Biochemist: The starting design is a 74-residue minibinder: SNTDFLEGLSAEELEELYLEAIEYIEEQGDRYAYLADLFRAIYEEIKGMSDEEFREKAIRQLDFFFMLFPEYLQ

Its target is a Dabb family protein from Vallitalea: MIRHVVMFKFLEEAGGSGRLENLLKAKALLEGLVGKVPEIKWLHVGLNHEEADDENYDLVLTVDVETIDDLEAYQINPDHKMVGGFIKQVVCGRACVDYAI

How does the binder sit?

Structural biologist: The structures, and every verdict on binding, are computed rather than measured. Binder helices 3 and 4 lie against a target helix. The binder's Tyr34, Leu35, Phe64, Met67 and Leu68 cover a largely nonpolar patch around target Leu24, Ala28, Leu29 and Met82. Binder Leu38 and Ile42 rest against target Glu21, while Gln61 hydrogen-bonds to target Glu21 and Lys25, and Arg60 to the backbone of target Gly15 in a loop.

Biochemist: Does F64W give this binder better affinity than the starting design has?

Structural biologist: No, far poorer predicted affinity. Binder Phe64, on helix 4, lies against target Lys25 and Leu29. With tryptophan, no reliable binding arrangement emerges, perhaps because the larger ring doesn't fit. The starting design remains the incumbent, the best so far, on which each variant is built.

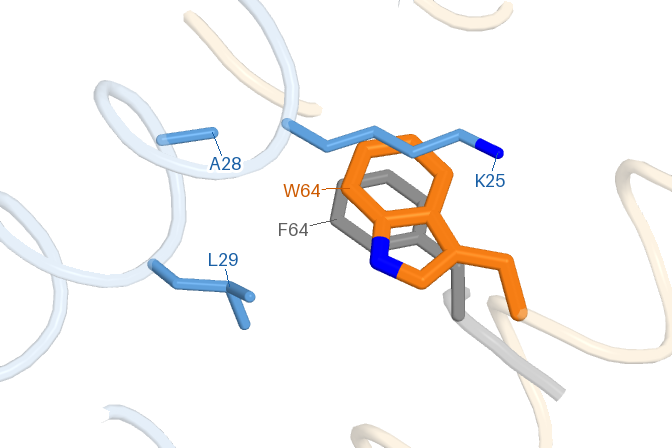
F64W beside target Lys25, Ala28 and Leu29, with the old side chain gray, the new one orange and target residues blue. Throughout, dashed lines are the polar contacts of just the one model drawn; some don't hold up in repeat predictions, and the text doesn't count them.

Biochemist: How would you describe the impact of R31V?

Structural biologist: Strongly negative, the predictions say. Binder Arg31, on helix 3, only grazes target Glu31, whereas valine meets target Gly15 with the binder docked differently. Losing so faint a contact doesn't explain the drop.

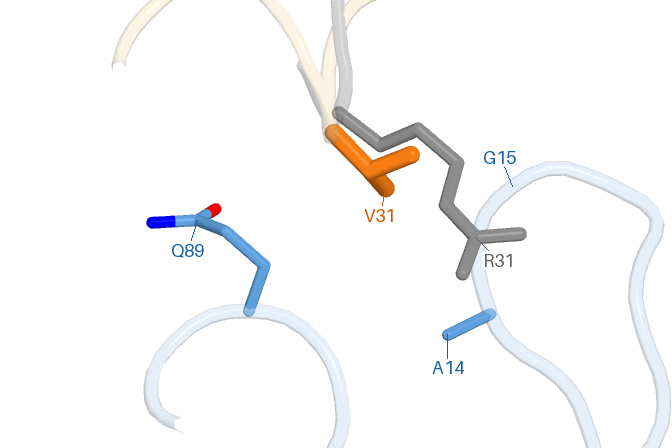
R31V near target Ala14, Gly15 and Gln89, with the old binder laid onto the new pose.

Biochemist: What do R31E and F64I together do to binding?

Structural biologist: They are predicted to weaken it greatly. The binder's charge reverses near target Glu31, its ring against target Lys25 and Leu29 goes, and it can't be placed with confidence. This variant can't separate the two mutations.

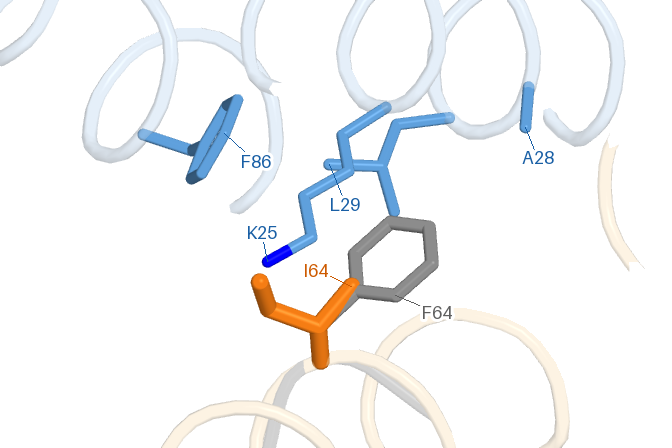
F64I laid onto the earlier pose, with target Lys25, Ala28, Leu29 and Phe86.

Biochemist: Would you keep the Q61E variant or drop it?

Structural biologist: Either way; predicted binding hardly shifts, so the incumbent stays. Glutamine's hydrogen bonds give way to a salt bridge with target Lys25, but the new negative charge also sits near target Glu21. Attraction and repulsion may cancel.

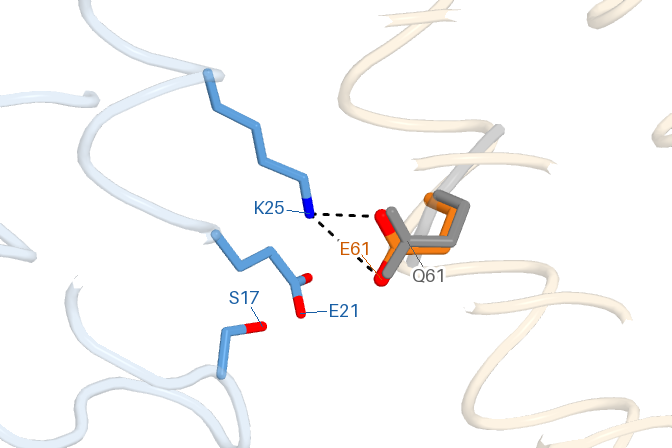
Q61E with target Ser17, Glu21 and Lys25.

Biochemist: Does F64I alone give better affinity than the incumbent has?

Structural biologist: No, much poorer computed affinity. The binder shifts, and isoleucine meets target Lys88 instead of Lys25 and Leu29. Binder Ile42 and Gln61 lose their hold on target Glu21, and Arg60 its bond to target Gly15. A shorter, branched side chain apparently can't replace the flat ring.

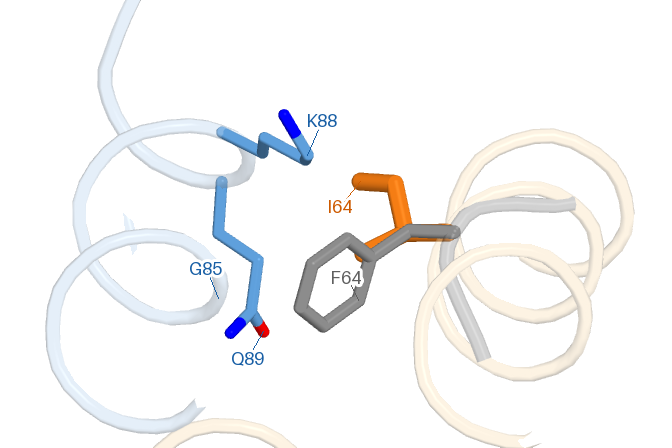
F64I near target Gly85, Lys88 and Gln89, with the old binder laid onto the new pose.

Biochemist: What is the impact of I42M with R60G?

Structural biologist: Very negative, in the model. Binder Ile42 touches target Glu21 and Arg60 holds the target loop, but the variant finds no dependable placement. Glycine may loosen helix 4, or methionine may fit badly; neither is tested alone.

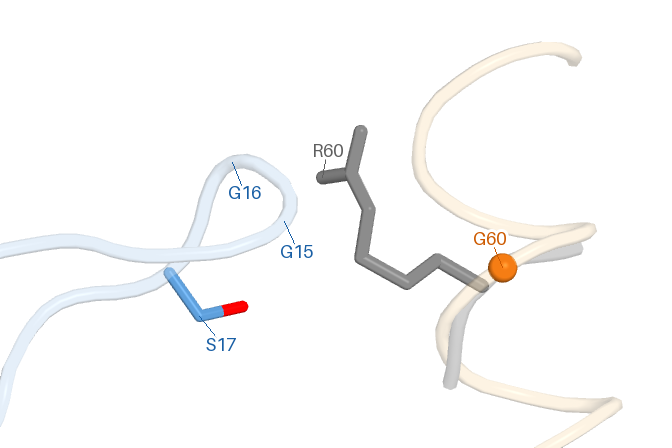
R60G laid onto the earlier pose, with target Gly15, Gly16 and Ser17.

Biochemist: What do F64P and L68T do to binding?

Structural biologist: They sharply weaken predicted binding. Binder Phe64 and Leu68 both cover target Leu29, and without them the docking is uncertain. Proline tends to break helices and threonine offers less nonpolar surface, so either could contribute.

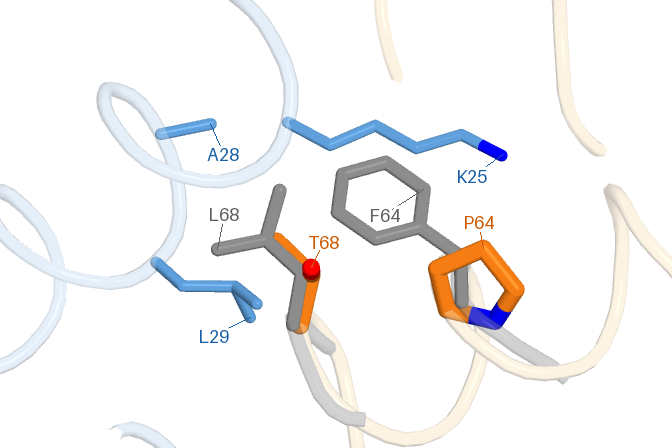
F64P and L68T laid onto the earlier pose, with target Lys25, Ala28 and Leu29.

Biochemist: Would you keep L35D or drop it?

Structural biologist: Drop it; modelled binding suffers badly. Binder Leu35 sits on target Ala28, and aspartate leaves no convincing complex. Burying a charge against a methyl group is probably too costly.

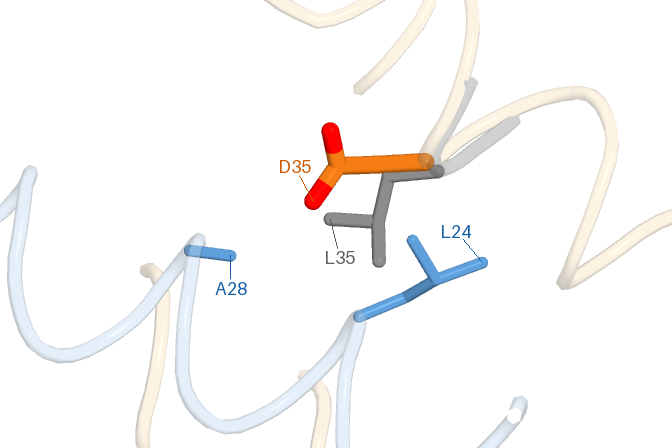
L35D laid onto the earlier pose, with target Leu24 and Ala28.

Biochemist: Does L38S give better affinity than the incumbent has?

Structural biologist: No, far poorer affinity is expected. Binder Leu38 leans on target Glu21, and with serine the binder's position is unresolved. A small polar group presumably can't supply that packing.

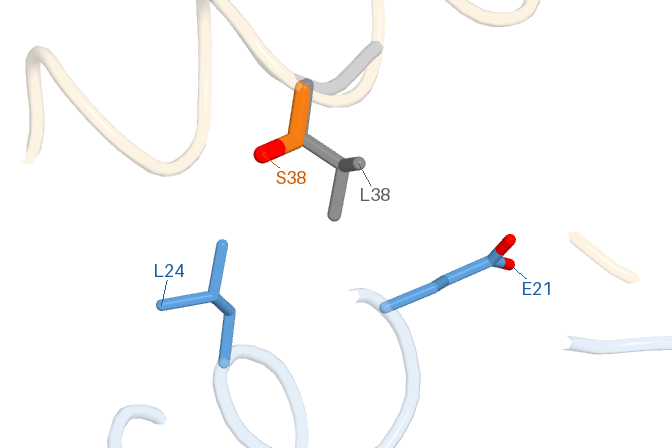
L38S laid onto the earlier pose, with target Glu21 and Leu24.

Biochemist: How would you describe the impact of M67F?

Structural biologist: Heavily negative, by prediction. Both side chains touch target Leu29 and Met82, so the contacts don't explain it. Flexible methionine may settle where a rigid ring can't.

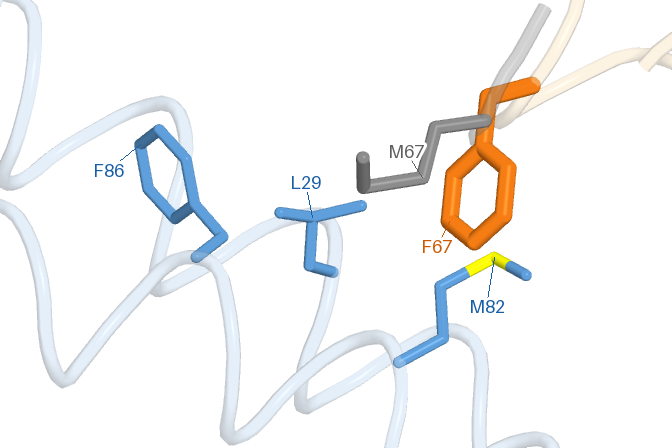
M67F with target Leu29, Met82 and Phe86.

Biochemist: What does A41K do to binding?

Structural biologist: It strengthens predicted binding, and this variant becomes the incumbent. Neither alanine nor lysine at this helix 3 position makes lasting contact with the target, so the interface offers no direct explanation.

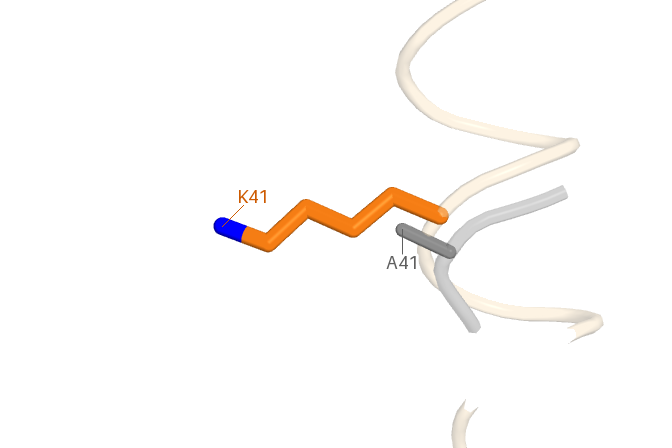
A41K, with no target residue close enough to be drawn.

Biochemist: Would you keep R60L or drop it?

Structural biologist: Drop it; computed binding suffers. In this incumbent, Arg60 hydrogen-bonds to the backbone of target Gly16. Leucine merely brushes target Gly15 and Ser17, and binder Tyr34 loses its hydrogen bonds to target Ala28 and Glu31. Those distant losses may matter more than the local one.

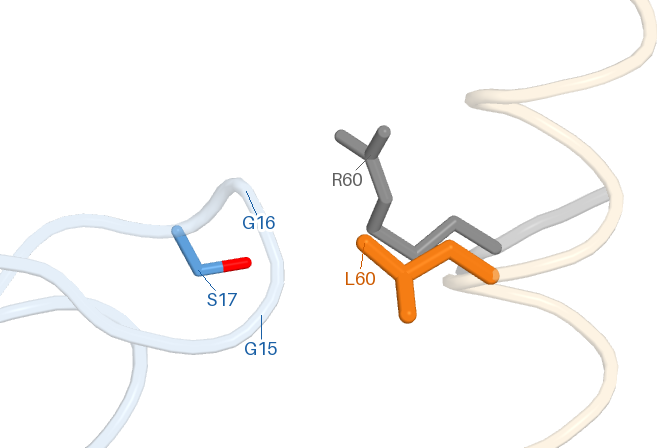
R60L with target Gly15, Gly16 and Ser17.

Biochemist: Does Y32W give better affinity than the incumbent has?

Structural biologist: Yes, better predicted affinity, and it is carried forward with A41K. Binder Tyr32, on helix 3, touches target Ala28; tryptophan also reaches target Glu31 and Gly32. Its broad ring plausibly suits the surface that glycine leaves open.

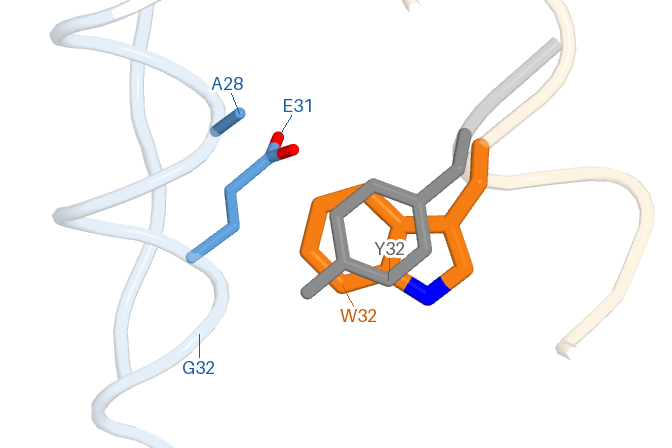
Y32W with target Ala28, Glu31 and Gly32.

Biochemist: What is the impact of T3I with Q61D?

Structural biologist: Positive, the predictions suggest, so both join the incumbent. Binder position 3, on helix 1, has no stable target contact before or after. Asp61 trades glutamine's hydrogen bonds for a salt bridge to target Lys25, while lying near target Glu21's like charge. Binder Lys57 gains a salt bridge to that glutamate and a hydrogen bond to target Ser17, and binder Arg31 bonds to target Glu31's backbone. This network may explain the gain, but neither mutation is isolated.

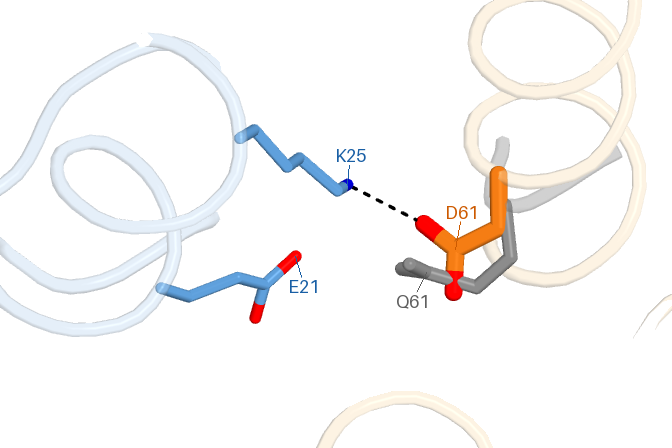
Q61D with target Glu21 and Lys25.

Biochemist: What does R60N do to binding?

Structural biologist: Nothing notable; modelled binding holds steady, and the incumbent keeps Arg60. Asparagine gives up the hydrogen bond to target Gly15's backbone and makes no persistent contact, so that bond looks dispensable here.

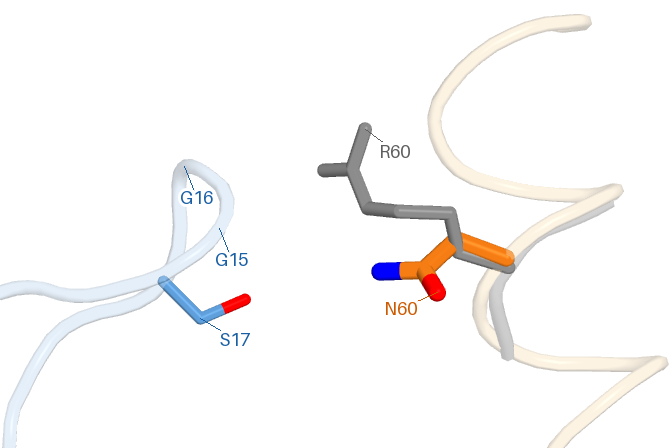
R60N with target Gly15, Gly16 and Ser17.

Biochemist: Would you keep Y34G or drop it?

Structural biologist: Drop it; predicted binding suffers severely. Binder Tyr34 lies across target Leu24, Lys27 and Ala28, hydrogen-bonding to Ala28's backbone and to Glu31. Glycine keeps none of this, and binder Arg31 loses its bond to target Glu31. Helix 3 may also be less stable.

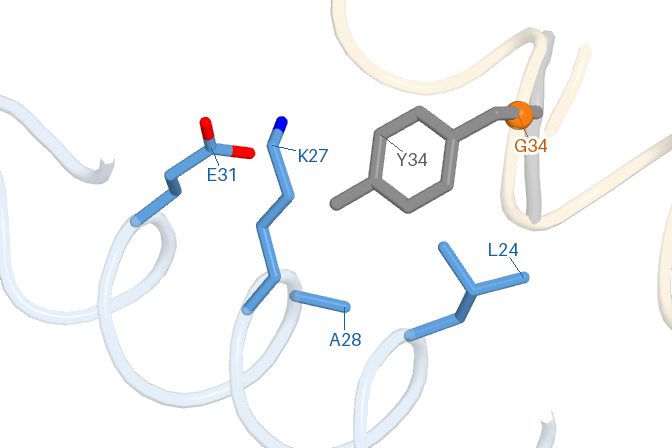
Y34G with target Leu24, Lys27, Ala28 and Glu31.

Biochemist: Does W32Y with R60N give better affinity than the incumbent has?

Structural biologist: No, poorer computed affinity. Tyrosine keeps target Ala28 but loses Glu31 and Gly32, while asparagine only skims target Gly15. Since R60N alone changes little, losing tryptophan is the likely cause.

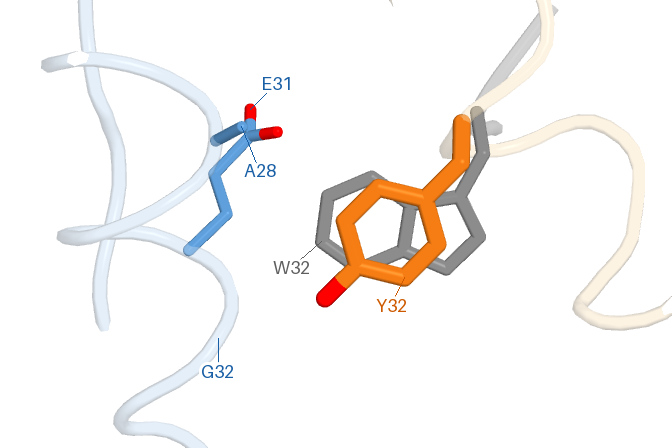
W32Y with target Ala28, Glu31 and Gly32.

Biochemist: Which design is best overall?

Structural biologist: The one carrying T3I, Y32W, A41K and Q61D, predicted to bind far better than the start, with a confidently modelled interface: SNIDFLEGLSAEELEELYLEAIEYIEEQGDRWAYLADLFRKIYEEIKGMSDEEFREKAIRDLDFFFMLFPEYLQ

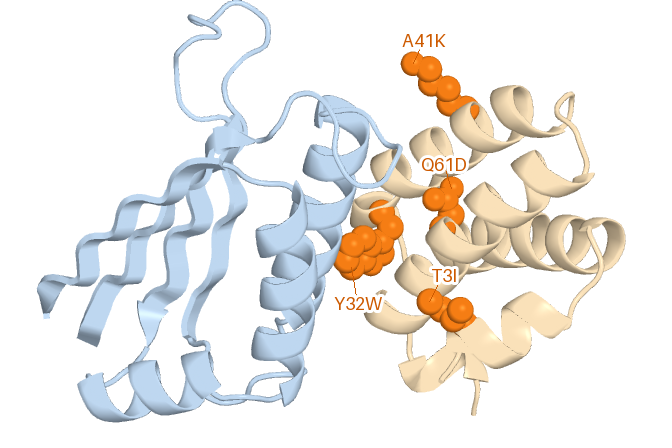
The final complex, target pale blue and binder pale orange, with side chains that differ from the start as orange spheres.

Biochemist: What does this target want from a binder?

Structural biologist: The predictions favor closely fitted nonpolar cover around target Ala28 and Leu29. Binder helix 3 supplies a broad tryptophan at 32, a tyrosine that packs and hydrogen-bonds at 34, and leucines at 35 and 38. Helix 4 supplies Phe64, flexible Met67 and Leu68, though the last is never changed alone.

At the polar edge, the favored design pairs binder Asp61 with target Lys25 and binder Lys57 with target Glu21, and retains Arg31. Its Lys41 helps for reasons unseen, and position 60 tolerates asparagine.

The predictions argue against a negative charge at binder position 35, tiny side chains at 34 or 38, a larger ring or branched chain at 64, phenylalanine at 67, valine at 31 and leucine at 60.